A nanobody against a Psychrosphaera DUF3630 protein

The starting design is a nanobody that rests all three binding loops on its target, a DUF3630 family protein from Psychrosphaera, covering the end of a helix and the neighboring strands and loops.

Target sequence: MLIKRKTKLVAKFTYSLEKADETNITHISISPEPDWDDFSEFAAQFIGDIGAEVRADDYGMDRHQVDYELNGERYLLHYEHYSQSVWTEPQ

Starting nanobody: EVQLVESGGGLVQPGGSLTLSCAASGFTHPIPFMAWYRQAPGKKRELVAFITIAGRTHYMDSVKGRFTISRDNAKNSVYLQMNSLRAEDTAVYYCAAEPVSGPDDSWGQGTLVTVSS

Here is the predicted structure of the unmutated complex.
């Protein structure tokens, strides 16, 4: 019998969703705050946590944008480096 | 229409246990985030625990090791097992369903937990 060793996923981030009035934009407060180098780790954790699927991943000079699908609807997850802001919104 | 109904609250002695349940209806998909909040008299509502659809959990520090959040995705139900209860756990406990985006979070009307000797 082949025993497959599971990689132990350690939750690096804790986060909370903050809905903005009058918009569909959801800001995400994250601890520890991700930087340019580890935002992709947060994104993988978040998308896995909600059961979504990545459709595209786009890096810019000062921002990172992940296009994901959840329950048949498309969303964007944004990181902006200078403000260290993270938010998600429907497309 | 989304509806959340909490149950399981009551009076319990310090060191006792309670299980809170929350039944959600009106959802066509499993809810990405489900959570328990509590509000004690004269205090702001605070997050107690949340659980994602994938089963990842988070707890406030004061309840770690004593409370366990769980969910049944097929029923859209969420539970809070509360052990080793203390007087400071006395509060109205609210169930919440939180989509990633879009219309408002859904809240139950709350269930009272009183921990008193």
């Amino acid at each position: 019998m082949l025993i497959k060793r599971k990689t132990k996923l350690v939750a690096k981030f804790t986060y909370s969703l903050e809905k903005a009035d009058e918009t569909n934009i959801t800001h995400i407060s994250i601890s520890p705050e991700p930087d340019w180098d580890d935002f992709s780790e947060f994104a993988a954790q978040f998308i896995g946590d909600i059961g979504a699927e990545v459709r595209a991943d786009d890096y810019g000079m000062d921002r990172h944008q992940v296009d994901y699908e959840l329950n048949g609807e498309r969303y964007l997850l944004h990181y902006e480096h200078y403000s260290q802001s993270v938010w998600t919104e429907p497309q | 229409e989304v509806q959340l109904v909490e149950s399981g609250g009551g009076l319990v002695q310090p060191g006792g246990s309670l299980t809170l349940s929350c039944a959600a209806s009106g959802f066509t998909h499993p809810i990405p985030f489900m959570a328990w909040y509590r509000q004690a008299p004269g205090k702001k509502r605070e997050l107690v625990a949340f659980i994602t659809i994938a089963g990842r959990t988070h707890y406030m520090d004061s309840v770690k090791g004593r409370f366990t959040i769980s969910r049944d995705n097929a029923k859209n139900s969420v539970y809070l097992q509360m052990n080793s209860l203390r007087a400071e756990d006395t509060a109205v406990y609210y169930c919440a369903a939180e989509p990633v985006s879009g219309p408002d979070d859904s809240w139950g009307q709350g269930t009272l937990v009183t921990v008193s000797s």

Residues are numbered sequentially along each chain, with no antibody scheme. Structures and outcomes alike are computed rather than measured, each change in binding reflecting how a prediction rates that variant's interface.

In CDR1, P32 and F33 lie against the target's I50, and F33 also reaches its Y15 and L17. In CDR2, T52, I53, A54 and R56 gather around target D49, while H58 touches target T14. In CDR3, P99, V100 and S101 hydrogen-bond to target K19, T26 and N24, respectively, and D105 forms a salt bridge with K19. This is the first working design, and every substitution is made in the nanobody.

What happens with I53M, which trades a branched side chain for a flexible one? Predicted binding is about the same, so isoleucine stays. Methionine, also hydrophobic, keeps both the backbone hydrogen bond to target D49 and the contact with target I50.

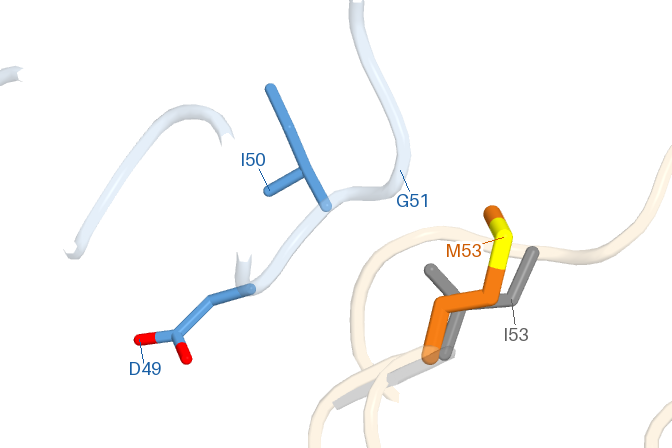
I53M is shown with the old side chain in gray, the new one in orange, and target D49, I50 and G51 in blue. Throughout, dashed lines are the polar contacts of just the one model drawn; the text counts only contacts that most of the models share.

How does T52R fare next door? It is predicted to bind more weakly. Threonine sits against target D49 and hydrogen-bonds to its backbone. Arginine cannot be placed reliably, but its length may be a poor fit here despite the nearby negative charge.

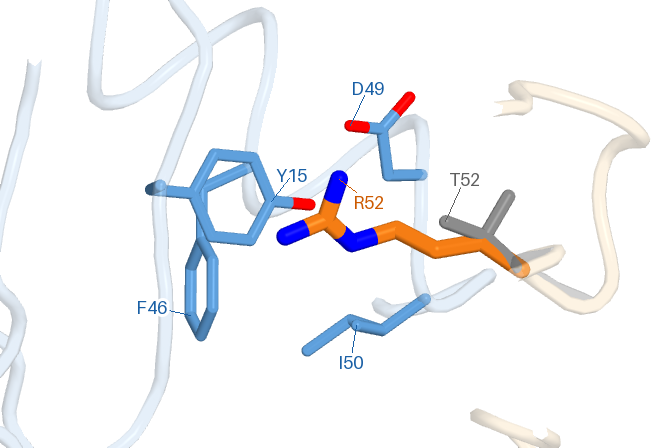
T52R is laid onto the earlier design's pose, beside target Y15, F46, D49 and I50.

What about changing CDR1 and CDR3 together, with F33M+S101Q? The pair comes out behind in the prediction. It removes the ring lying against target Y15, L17 and I50, and the serine bonded to the backbone of target N24. The new contacts are uncertain, and either substitution could be responsible.

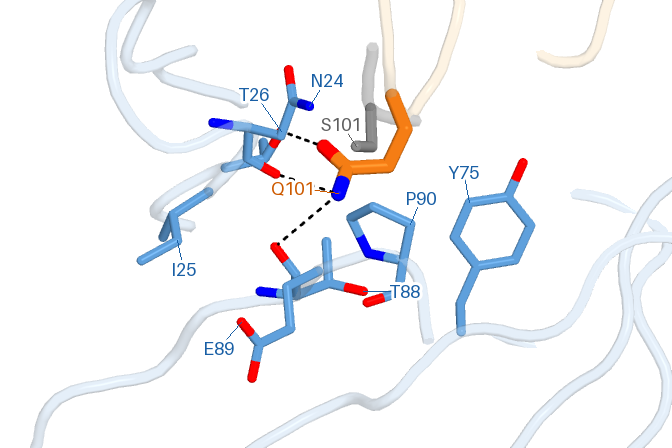
S101Q is shown near target N24, T26, Y75 and T88.

And what does S101G do alone? It is expected to hurt. Glycine has no side chain to bond with target N24 or lean on target Y75, and it may loosen the loop, though no dependable structure confirms this.

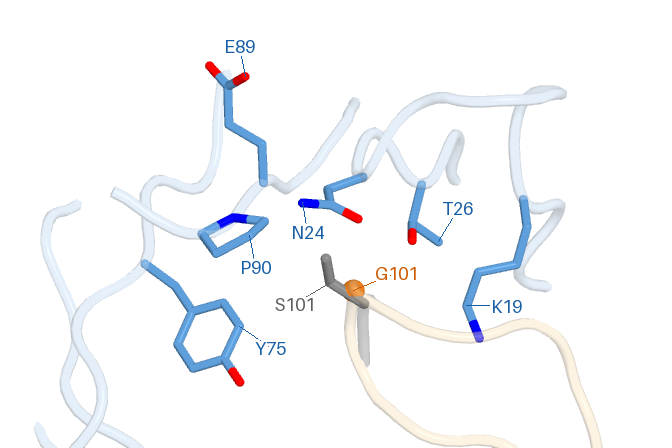
S101G is shown among target K19, N24, T26 and Y75.

Where does R56Y+G102V land? This variant is expected to be a weaker binder. R56 has a salt bridge to target D49 that tyrosine cannot make, while G102 only grazes target K19 and N24. Valine might strain that loop, but with the pose unresolved, the two effects cannot be separated.

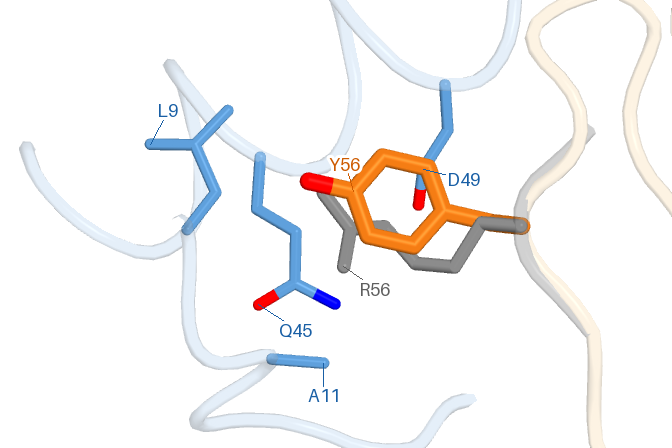
R56Y is overlaid on the earlier design's pose, near target A11, Q45 and D49.

What follows from P32L in CDR1? It is predicted to destabilize the complex. Proline rests on target I50, and leucine's placement is unclear. Since both are nonpolar, proline's compact shape or its restraint on the backbone may be what matters.

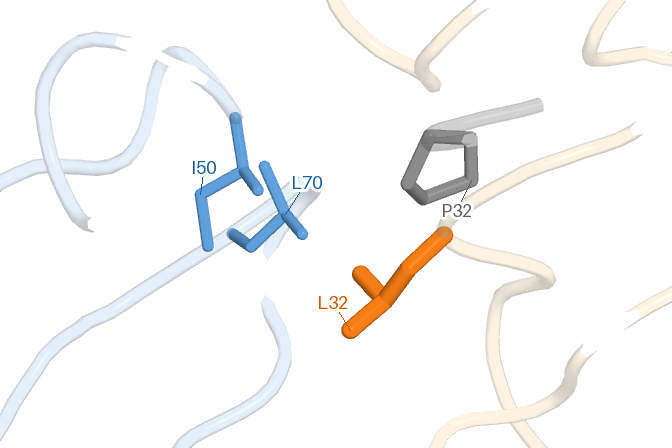
P32L is shown beside target I50 and L70.

How about P32Y+S101T? This trial comes out behind in the prediction, with no trustworthy pose. Tyrosine is much bulkier than the proline against target I50, and threonine keeps a hydroxyl but adds a methyl at the position facing target N24. Either could crowd its site.

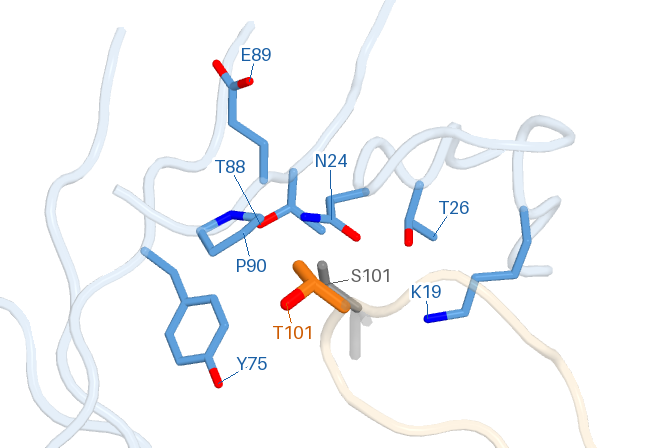
S101T is shown with target N24, T26, Y75 and T88.

What does F33E make of the CDR1 contact? The variant is predicted to bind more weakly. Its geometry is uncertain, but the patch that phenylalanine covers, target Y15, L17 and I50, is largely hydrophobic and probably a costly place to bury a charge.

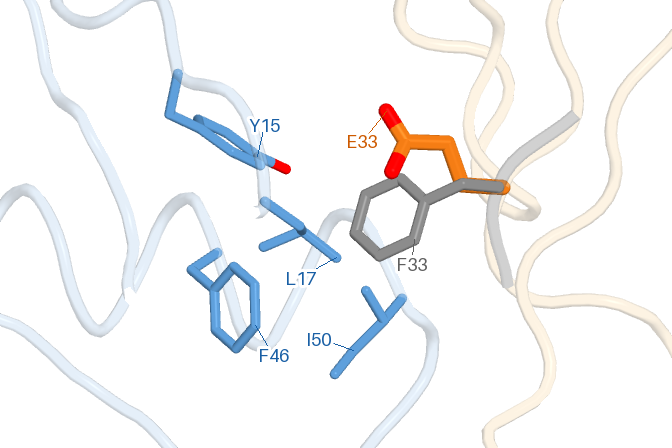
F33E is laid onto the earlier design's pose, among target Y15, L17, F46 and I50.

What does H58N do in CDR2? It is predicted to bind more tightly and becomes the working design. Histidine rests against target T14, whereas asparagine hydrogen-bonds to the backbone of target Y15, suggesting that a small amide suits this strand. Elsewhere, nanobody H29 and P30 gain hydrogen bonds to target N71 and P32 meets target L70, while V100 loses its bond to target T26 and its contact with target I50.

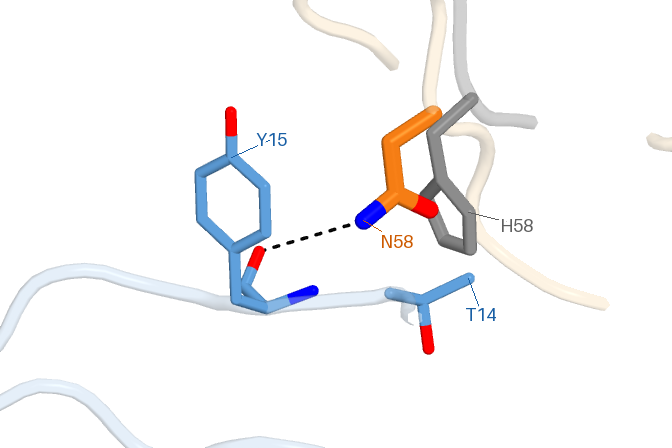
H58N is shown beside target T14 and Y15.

What if CDR3 takes two acids, V100E+G102E? The variant is expected to be a far weaker binder and has no reliable pose. In the working design, V100 nestles among target F46, L70 and Y75, and the G102 backbone bonds to target K19. A charge in that hydrophobic cluster is a plausible cost, although losing glycine may matter too.

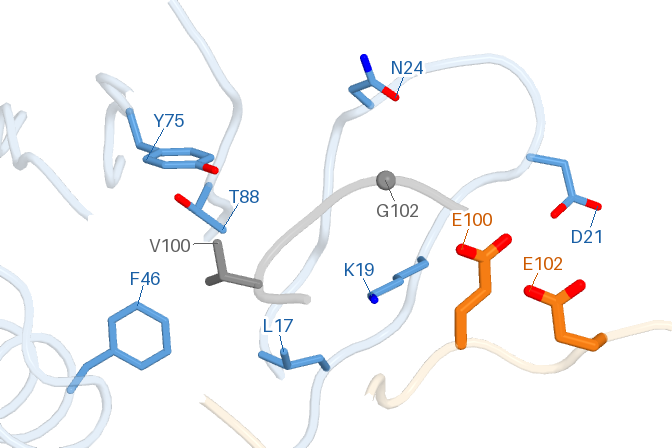
V100E+G102E is overlaid on the earlier design's pose, near target K19, D21, F46 and Y75.

How does A54N+P99Y compare? It comes out about level in the prediction and is not kept. N54 bonds to the backbone of target G48 in place of alanine's contacts with target D49, and Y99 preserves the backbone bond to target K19. CDR3 gains contacts with target K19, T26 and I50 as CDR1 loses those it recently acquired, so the shifts may cancel.

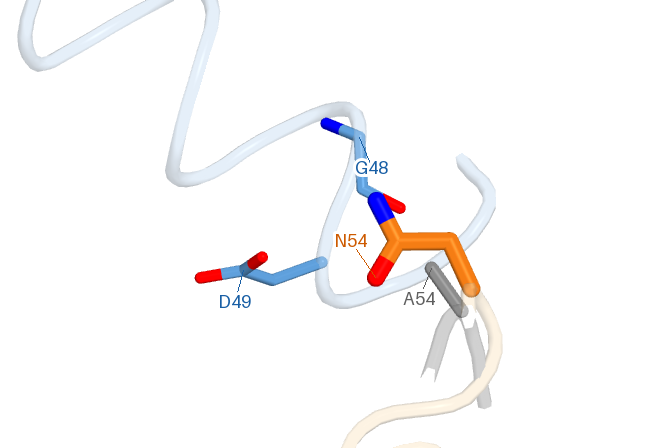
A54N is shown next to target G48 and D49.

What comes of A54K+R56F? The pair comes out far ahead in the prediction and joins H58N in the working design. K54 keeps the backbone bond to target D49 and extends to target G51. F56 gives up the salt bridge but lies across target A11, T14, Y15 and D49, a broader contact that may outweigh the loss. Nanobody F33 also shifts from target Y15 to F46, and V100 regains its bond to target T26. This trial cannot divide the credit between the substitutions.

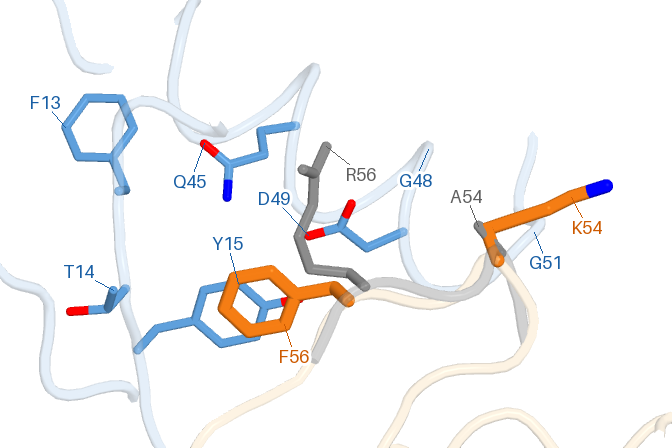
A54K+R56F is shown with target T14, Y15, D49 and G51.

What is the effect of I53N on this working design? It is predicted to destabilize the complex greatly. Isoleucine makes a hydrophobic contact with target I50. Asparagine's position is unresolved, but a polar amide is probably a poor partner for that side chain.

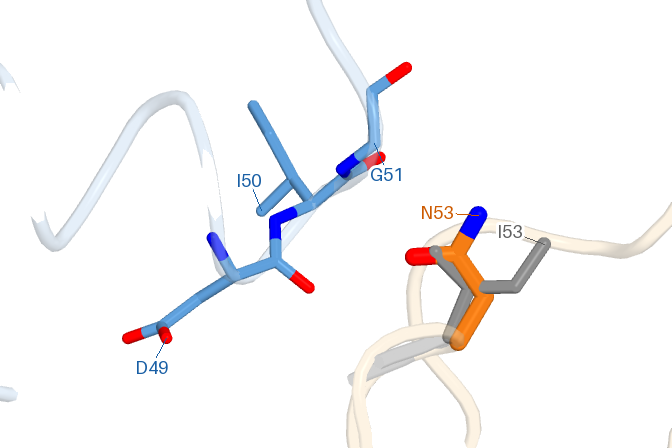
I53N is laid onto the earlier design's pose, beside target D49, I50 and G51.

And I53K, at the same position? It too is expected to hurt badly, and no clear pose emerges. Methionine was tolerated in the starting design, so the pattern suggests that target I50 needs a nonpolar neighbor, even with the acidic target D49 close by.

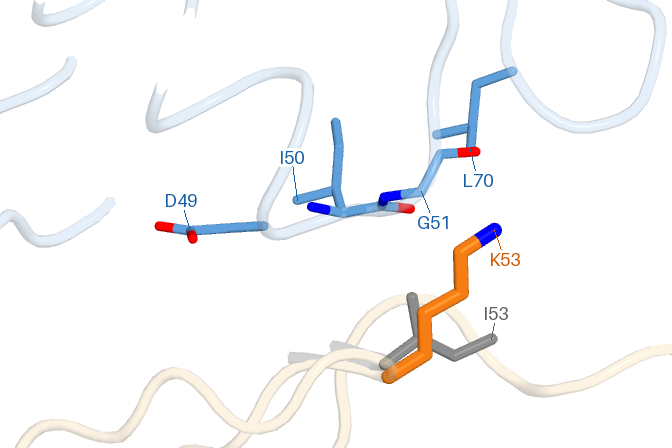
I53K is overlaid on the earlier design's pose, near target D49, I50 and L70.

What happens with N58L? The variant is predicted to bind much more weakly. Leucine is close to asparagine in size, but its side chain cannot hydrogen-bond to the backbone of target Y15. Although its placement is uncertain, the result supports the importance of that bond.

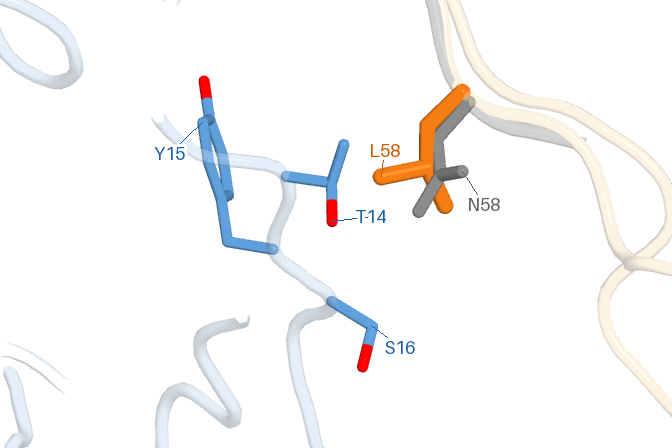
N58L is shown alongside target T14, Y15 and S16.

How does S101G behave in the present working design? It comes out far behind in the prediction, even though serine now only brushes the target. Glycine gains a backbone bond to target T26, but nanobody P99 and V100 lose theirs to target K19 and T26. Serine may therefore help hold the loop's shape, which would fit the earlier glycine result as well.

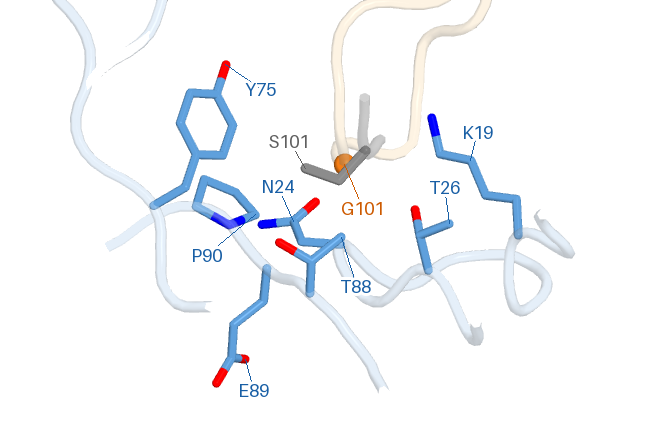
S101G is shown near target K19, N24, T26 and Y75.

What about T52N, one small polar residue for another? It is expected to be a much weaker binder, and its contacts cannot be assigned with confidence. With arginine also disfavored, threonine's particular reach and shape seem to suit the bond to the backbone of target D49.

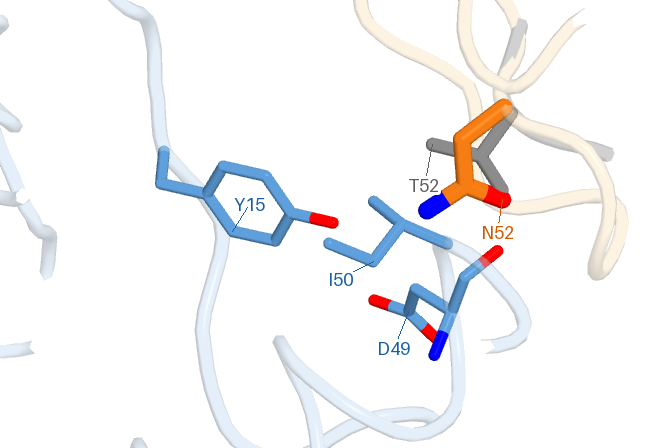
T52N is laid onto the earlier design's pose, beside target Y15, D49 and I50.

What does F56V do? It is predicted to destabilize the complex severely. Valine keeps the contact with target D49 but no longer reaches target A11, T14 or Y15. Nanobody V100 loses its bond to target T26, while F33, V100 and S101 pick up some packing. Hydrophobicity alone appears insufficient at position 56 without the span of the ring.

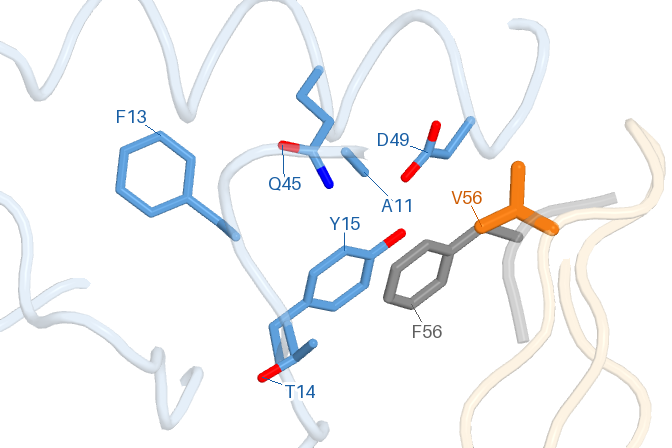
F56V is shown with target A11, T14, Y15 and D49.

How does P99G fare in CDR3? It is predicted to stabilize the complex and is carried forward. Glycine keeps the backbone bond to target K19, nanobody E98 gains a salt bridge to that lysine, and S101 again bonds to the backbone of target N24. In exchange, F33 and V100 leave target F46, and V100 also leaves target L70. A freer backbone may let the loop settle onto its polar partners.

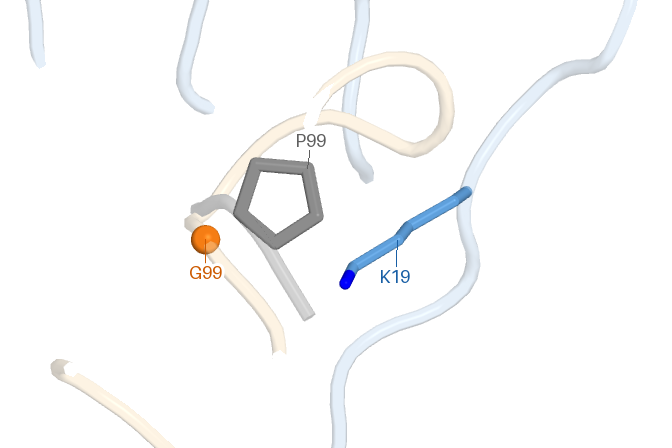
P99G is shown beside target K19.

The best design overall carries A54K+R56F+H58N+P99G and is predicted to bind far more tightly than the start, with a confidently modelled interface.

Final nanobody: EVQLVESGGGLVQPGGSLTLSCAASGFTHPIPFMAWYRQAPGKKRELVAFITIKGFTNYMDSVKGRFTISRDNAKNSVYLQMNSLRAEDTAVYYCAAEGVSGPDDSWGQGTLVTVSS

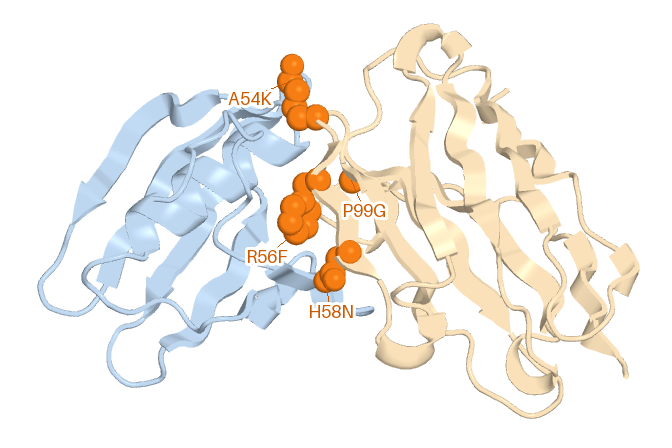
The whole final complex is shown with the target in pale blue, the nanobody in pale orange, and the side chains that differ from the start as orange spheres.

So what does this target want from a binder? At the helix end formed by its D49 and I50, the predictions favor threonine at nanobody position 52, a hydrophobic side chain at 53 and phenylalanine at 33, with a compact proline at 32 nearby. Along the target's T14 and Y15, they favor a broad phenylalanine ring at 56 and an asparagine at 58 that bonds to the strand's backbone. Lysine at 54 fits this arrangement, though its own contribution is never isolated. In CDR3, they favor glycine at 99, valine at 100 and serine at 101, bonding to target K19, T26 and N24, while the acidic E98 and D105 pair with that lysine.

The predictions disfavor a negative charge at 33, polar or charged residues at 53, larger residues at 32 or 52, a short side chain at 56, leucine at 58, glycine at 101, and acids placed together at 100 and 102. Flexibility has to be judged position by position, since glycine is expected to help at 99 and to hurt just two residues along.